The starting design is an antibody Fv set against a mostly helical face of a DUF7768 domain-containing protein from Pseudomonadota. All structures and binding changes here are computational predictions, not observations.

Target: MLEEAEDRVARAAIEGRQMRAGGTVISCLPKPYHDSRKPLVILESPYGGNVARNTEYARACLLDCLRRGEAPIASHLLHTQVLDDMRPDERELGIEAGLAWYRVAEKCVVYEDFGMSRGMAEGTARARSYGVPVEYRRLEGWRVAA

Starting design: VH: QVQLQESGPGLVKPSETLSLTCTVSGFSFSNVAVHWVRQAPGKGLEWLGVILAGGKTNYNTPFTSRLTISVDTSKNQFSLKLSSVTAADTAVYYCARQYLAGFDHWGQGTLVTVSS VL: EIVLTQSPDFQSVTPKEKVTITCRASQSVYHILHWYQQKPDQSPKLLIKHASTLESGIPSRFSGSGSGTDFTLTINSLEAEDAATYYCQQDYDTPFTFGQGTKLEIK

Predicted starting complex, target first:
Amino acid sequence: MLEEAEDRVARAAIEGRQMRAGGTVISCLPKPYHDSRKPLVILESPYGGNVARNTEYARACLLDCLRRGEAPIASHLLHTQVLDDMRPDERELGIEAGLAWYRVAEKCVVYEDFGMSRGMAEGTARARSYGVPVEYRRLEGWRVAA
Amino acid sequence: QVQLQESGPGLVKPSETLSLTCTVSGFSFSNVAVHWVRQAPGKGLEWLGVILAGGKTNYNTPFTSRLTISVDTSKNQFSLKLSSVTAADTAVYYCARQYLAGFDHWGQGTLVTVSS
Amino acid sequence: EIVLTQSPDFQSVTPKEKVTITCRASQSVYHILHWYQQKPDQSPKLLIKHASTLESGIPSRFSGSGSGTDFTLTINSLEAEDAATYYCQQDYDTPFTFGQGTKLEIK
């Protein structure tokens, strides 16, 4: 019906509105027009060793996660900005804090273009212990360095 | 000091449910997992499952239909229930803590015998 | 399931000698392998974590090495108190598994 075309426009506008109590126009807030729920993912990639290369790689991996519509966290890019990885107590603090994210993560994503570092293996093991699915990825165009 | 102590009945009849409690102290639950491991007399160690303080669990595959692991953080207690037991379930049962790496603290163990 | 196979199953050793126990994994566990000591009627005790890291309070005569699939526990200059059963364990992938054990006795 033609009323329905105008009503559909109004209903589309209403989809994000909440119900009013007390007898006003029923206005159900719709789900967001795009499903904005982004999977919480932990990004695993190398850091130690060639830090400059590994930081550039981790940033590319982070962008890949974002382009997939994921909500990534790369604790090795964050914690190392404020903690000295060469101090044992600060290294343990950063590792402990990073691993705590596995309590809420929906997925562990492992970028393996440069292989599995010790830190990546530890994160993968923690994901499996906690029943968090592990997904392996490679970035198109990245060269494998020995 | 970190302590774990298992408790429960030492004798369980076949087909019944084995029920154990692990009472813990001396550590925060927020960054640890608790594991259950058993050892049949004269045999090696067998991993049963793990639980986090938030209640997430993961069980060894042969036990998924019979095993329930739970936690009550207000009582500092972890529990294990194993249903439909047979003589093959006779073992010493341990609870063990995992912090960062390995099972770094173990309870003393409790022997459970499944017998008519 | 990752199978851990220890060798030997049993070893009788003279005090002060070097003892080597091996653990082979059926697939790579990287460094996510640990060693435990269990004396009769006692619970297991963590000796080595992550293949080579000595747990606090463990005598320095114990050491571990290896990665991937092949791992070694070494006891330099065996002491009488080291008579026990030794287990390797992986927690890289579920189900977590133990080796079958290696029993050390003192001659």

Numbering is sequential along each chain. Binder residues are marked heavy or light, and all others belong to the target.

The light chain covers the helix running through Arg118, Glu122 and Ser129, with light Asp93 forming a salt bridge to Arg128. Heavy Tyr99 and Leu100 reach Glu96 and Glu92, while heavy Leu52 rests on Tyr130. This design is the first template, the best design so far, on which each replacement is made.

## Trial 1: light 94

Light threonine 94, which grazes Arg128 from CDR-L3, goes to glutamine. The resulting complex is predicted to be far looser than the template's. No reliable pose emerges, and so faint an original contact does not explain the loss.

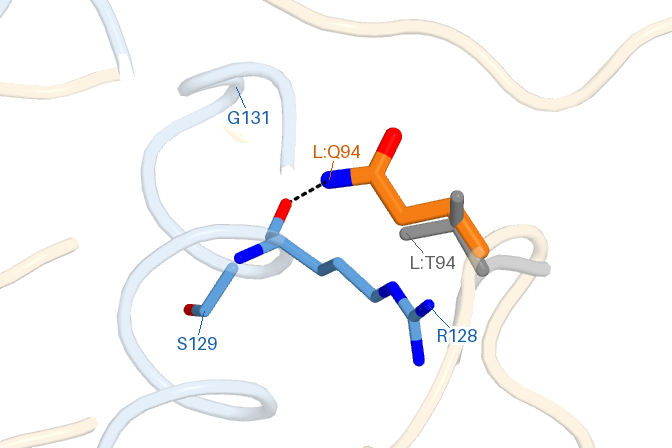
Light threonine 94 to glutamine, with the old side chain gray, the new one orange, and target Arg128, Ser129 and Gly131 blue. The close-ups each come from a single predicted structure, whose polar contacts are dashed; the text counts only contacts that most of the models share.

## Trial 2: heavy 58

Heavy asparagine 58, hydrogen-bonded from CDR-H2 to the Arg128 backbone, goes to tryptophan. Following this replacement, the Fv is expected to bind far more weakly. Its placement becomes uncertain. The large ring probably cannot reproduce the small amide's bond.

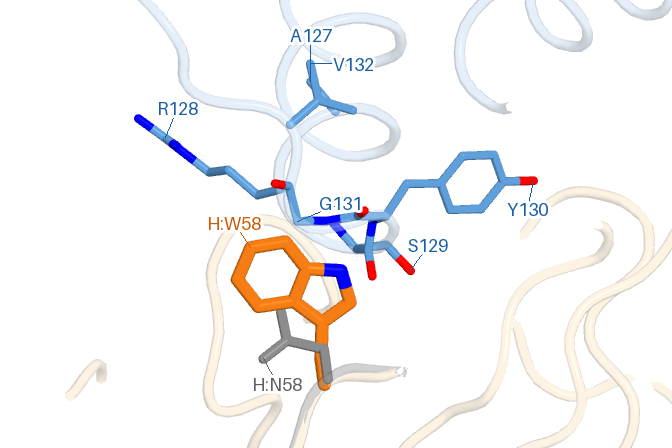
Heavy asparagine 58 to tryptophan, overlaid on the earlier pose beside target Ala127 through Val132.

## Trial 3: heavy 58

Heavy asparagine 58 to aspartate alters the same contact with Arg128. When it enters the template, predicted binding is greatly weakened. The pose is again unresolved. Aspartate matches asparagine in size but is charged and cannot donate a hydrogen bond, suggesting a need for the neutral amide.

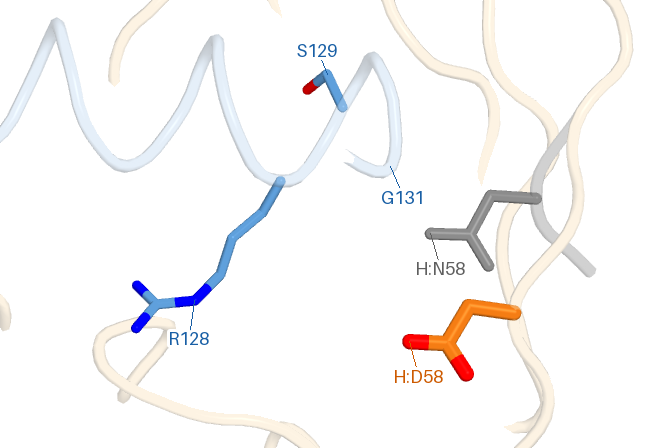
Heavy asparagine 58 to aspartate, with target Arg128, Ser129 and Gly131.

## Trial 4: light 92

Light tyrosine 92 goes to glutamine. This CDR-L3 tyrosine lies against Ala121, Thr124 and Arg128, hydrogen-bonding to the last. The modelled complex is much looser than with the template. It has no dependable pose, perhaps because a slender amide cannot cover the helix as a ring does.

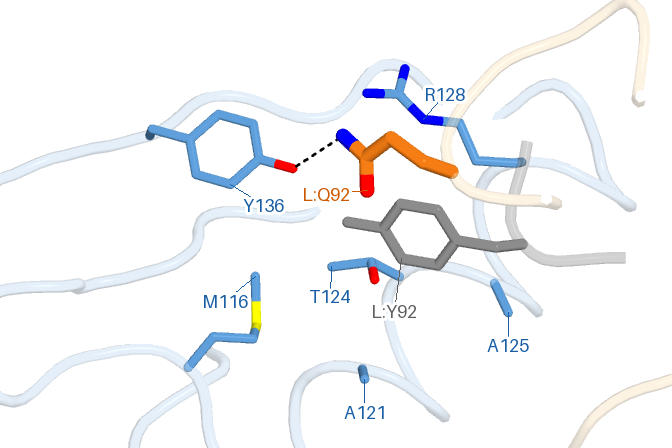
Light tyrosine 92 to glutamine, with target Ala121, Thr124 and Arg128.

## Trial 5: light 31

Light histidine 31 goes to phenylalanine. From CDR-L1, the histidine touches Arg118 and Glu122 and hydrogen-bonds to the glutamate. After the replacement, the Fv is predicted to bind far more weakly. No clear pose results. Phenylalanine keeps a ring but lacks polar side-chain atoms, so the missing bond likely contributes.

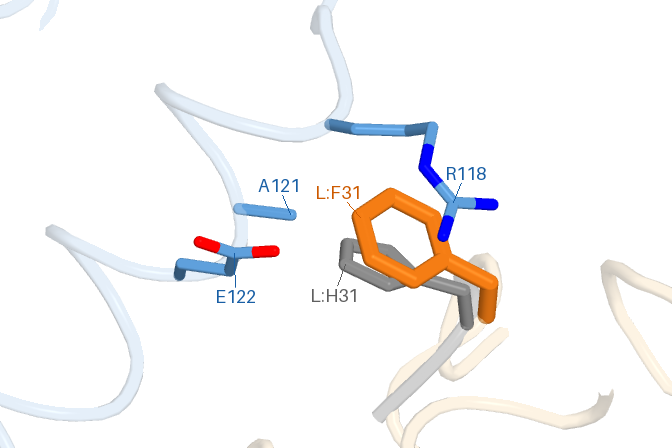
Light histidine 31 to phenylalanine, overlaid on the earlier pose with target Arg118, Ala121 and Glu122.

## Trial 6: heavy 56

Heavy lysine 56 goes to arginine. The CDR-H2 lysine only brushes Tyr102, Arg103, Ala105, Tyr130 and Val132. With arginine introduced, computed binding improves, and this variant becomes the template.

Heavy Arg56 hydrogen-bonds to the backbones of Tyr102 and Arg103 and leans on Tyr130, although heavy Asn31 loses its bond to Arg103. The broad guanidinium group can probably bridge backbone carbonyls better than lysine's single amine.

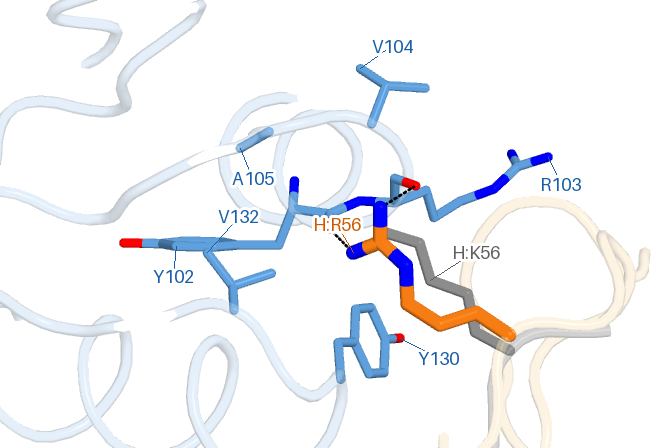
Heavy lysine 56 to arginine, with target Tyr102, Arg103, Ala105 and Tyr130.

## Trial 7: light 31

Light histidine 31, in contact with Arg118 and Glu122, goes to lysine. This complex is expected to be far looser than the template's. Its geometry is uncertain. Lysine could in principle pair with Glu122, but its flexibility and the nearby positive Arg118 may count against it.

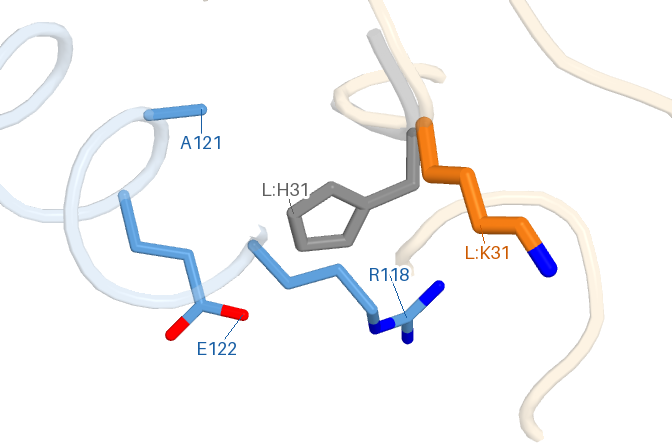
Light histidine 31 to lysine, overlaid on the earlier pose with target Arg118, Ala121 and Glu122.

## Trial 8: heavy 100

Heavy leucine 100 goes to glutamate. This CDR-H3 leucine rests on Glu92 and Glu96, and its backbone hydrogen-bonds to Arg126. Following the replacement, the Fv is predicted to bind about as strongly as before, so the template stays.

The glutamate gives up those contacts and sits near the like charge of Glu92. Heavy Leu52 and Arg56 also lose contacts with Arg103. Gains elsewhere may compensate: heavy Arg56 meets Gly131, and the backbones of heavy Asn31 and light Tyr92 bond to Tyr130 and Arg128, respectively.

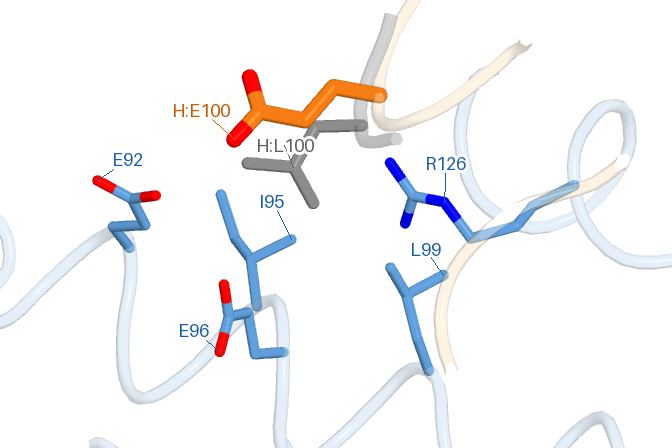
Heavy leucine 100 to glutamate, with target Glu92, Glu96 and Arg126.

## Trial 9: heavy 98

Heavy glutamine 98, which scarcely reaches Ser129 from CDR-H3, goes to isoleucine. When this enters the template, modelled binding improves, and the replacement is carried forward.

The isoleucine presses against Ser129. Heavy Ala33 now meets Tyr130, heavy Leu100 meets Ile95, and the light Tyr92 backbone bonds to Arg128, while heavy Arg56 loses its Arg103 bond. A compact, branched nonpolar side chain may seat the surrounding loops better.

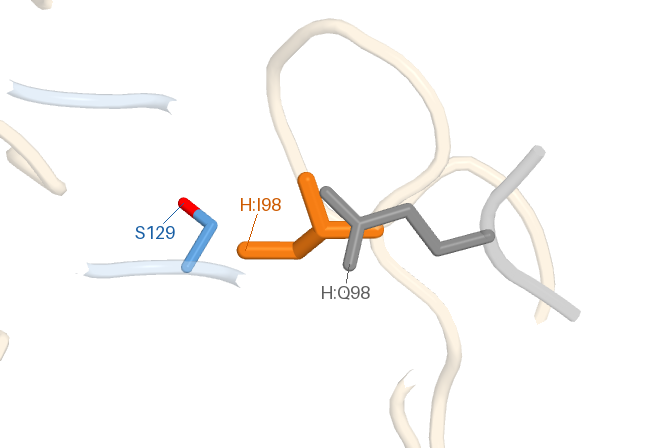
Heavy glutamine 98 to isoleucine, with target Ser129.

## Trial 10: light 92

Light tyrosine 92, now lying on Ala121 and Thr124 with its backbone bonded to Arg128, goes to lysine. The computed complex is far looser than with the template. The Fv cannot be placed reliably. As with glutamine, a flexible chain seems a poor substitute for the flat ring.

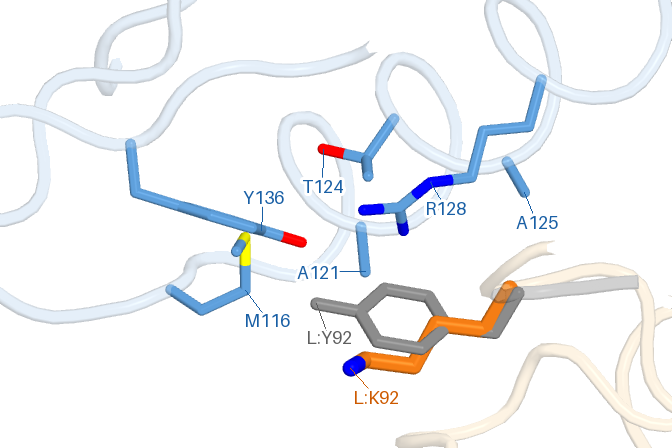
Light tyrosine 92 to lysine, overlaid on the earlier pose with target Ala121, Thr124 and Arg128.

## Trial 11: light 31

Light histidine 31, still against Arg118 and bonded to Glu122, goes to tyrosine. Afterward, the Fv is expected to bind more weakly. Tyrosine keeps the Arg118 contact but loses Glu122, which likely explains the cost. The contacts do not show why the loss is milder than with phenylalanine, which was tried on an earlier template.

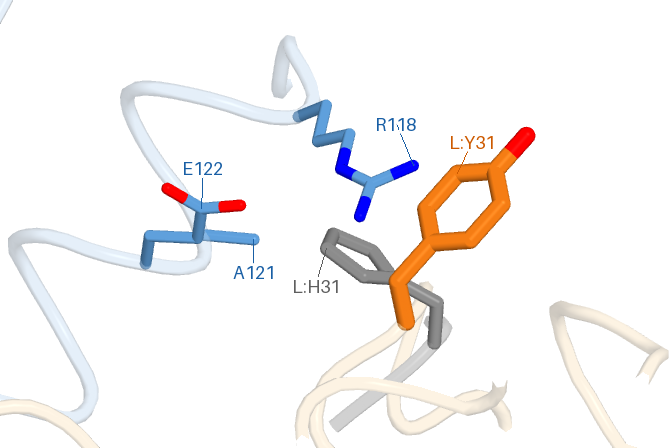
Light histidine 31 to tyrosine, with target Arg118, Ala121 and Glu122.

## Trial 12: heavy 35

Heavy histidine 35 goes to asparagine. The CDR-H1 histidine touches Ser129 and hydrogen-bonds to its backbone. With asparagine in the template, predicted binding weakens. The shorter side chain holds no lasting target contact, probably for lack of reach, and an added bond from light Tyr92 to Arg128 does not make up the difference.

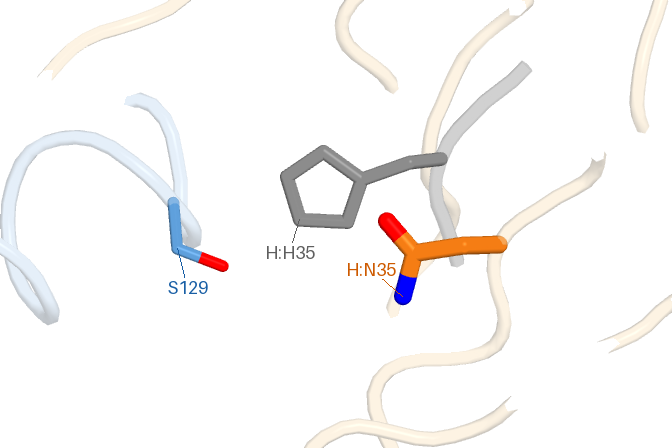
Heavy histidine 35 to asparagine, with target Ser129.

## Trial 13: light 96

Light phenylalanine 96, which sits on Arg128 and Ser129 from CDR-L3, goes to leucine. The complex is predicted to be about as tight as with the template, which is retained. Leucine makes no consistent target contact and heavy Leu100 leaves Ile95, but a new hydrogen bond from light Asp91 to Ser129 may offset this.

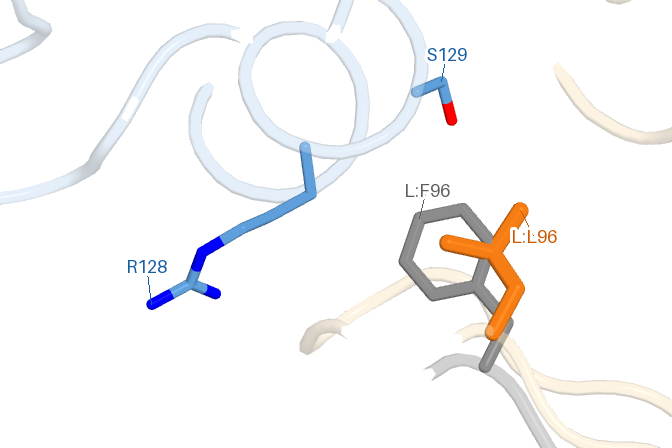
Light phenylalanine 96 to leucine, with target Arg128 and Ser129.

## Trial 14: light 31

Light histidine 31, the partner of Arg118 and Glu122, goes to aspartate. Following this replacement, the modelled Fv binds far more weakly. No trustworthy pose remains. A carboxylate would likely repel Glu122 as well as forfeit the hydrogen bond.

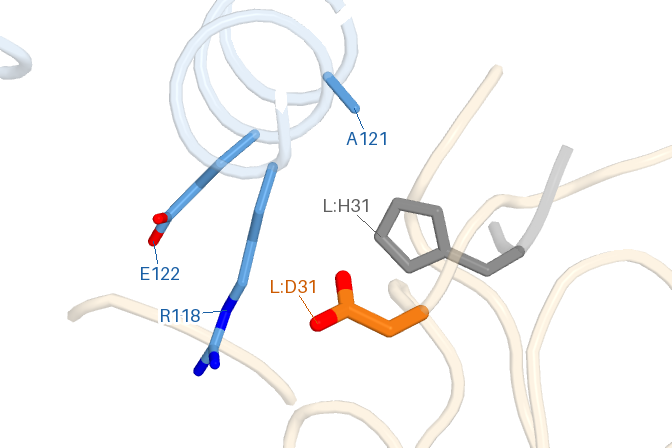
Light histidine 31 to aspartate, with target Arg118, Ala121 and Glu122.

## Trial 15: light 91

Light aspartate 91, in faint contact with Ala125 and Ser129 from CDR-L3, goes to glutamine. When this is introduced, predicted binding improves, and the replacement is kept.

The glutamine hydrogen-bonds to Ser129, and the heavy Ile98 backbone gains a bond to Tyr130. The longer, neutral side chain probably reaches the serine more easily and avoids burying a charge.

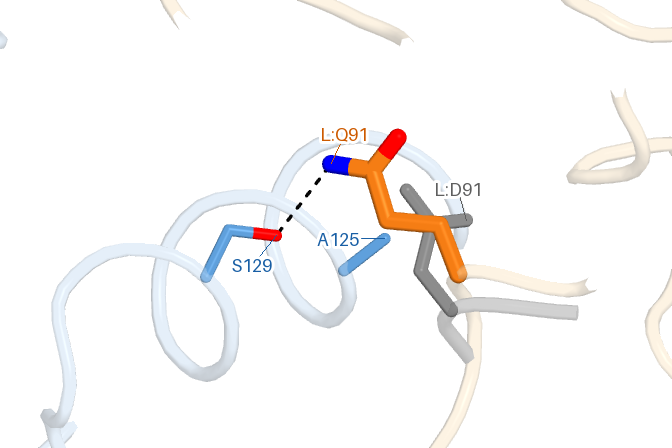
Light aspartate 91 to glutamine, with target Ala125 and Ser129.

## The resulting design

The best design combines heavy lysine 56 to arginine, heavy glutamine 98 to isoleucine and light aspartate 91 to glutamine. It is predicted to bind far better than the start, with a confidently modelled interface.

Final design: VH: QVQLQESGPGLVKPSETLSLTCTVSGFSFSNVAVHWVRQAPGKGLEWLGVILAGGRTNYNTPFTSRLTISVDTSKNQFSLKLSSVTAADTAVYYCARIYLAGFDHWGQGTLVTVSS VL: EIVLTQSPDFQSVTPKEKVTITCRASQSVYHILHWYQQKPDQSPKLLIKHASTLESGIPSRFSGSGSGTDFTLTINSLEAEDAATYYCQQQYDTPFTFGQGTKLEIK

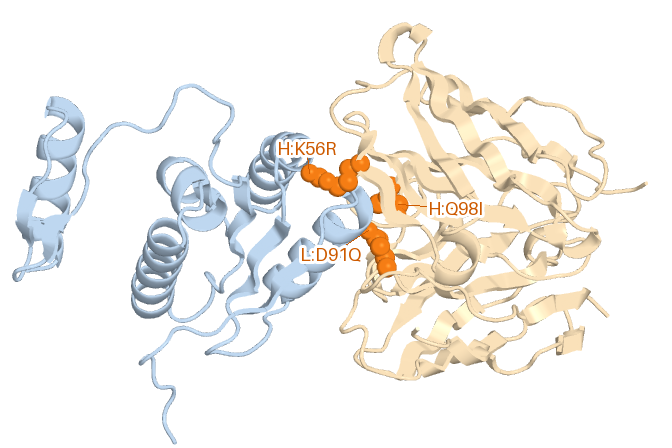
The whole final complex, with the target pale blue, the binder pale orange, and side chains that differ from the start as orange spheres.

The predictions favor a binder that follows the helix from Arg118 to Tyr130 and hydrogen-bonds to the target's backbone. Along that helix, they prefer histidine at light 31 for Glu122 and a tyrosine ring at light 92 over Ala121 and Thr124. Around Ser129, they prefer a long neutral amide at light 91, a branched nonpolar side chain at heavy 98 and histidine at heavy 35. The backbone near Tyr102 suits arginine at heavy 56, and that of Arg128 suits asparagine at heavy 58.

Heavy 100 and light 96 each tolerate the one replacement tried. The predictions argue against charged or larger aromatic replacements at light 31, flexible chains at light 92, bulk or negative charge at heavy 58, and shortening heavy 35. They also disfavor glutamine at light 94, where threonine hardly meets the target, so a faint contact does not mean a position is free to change.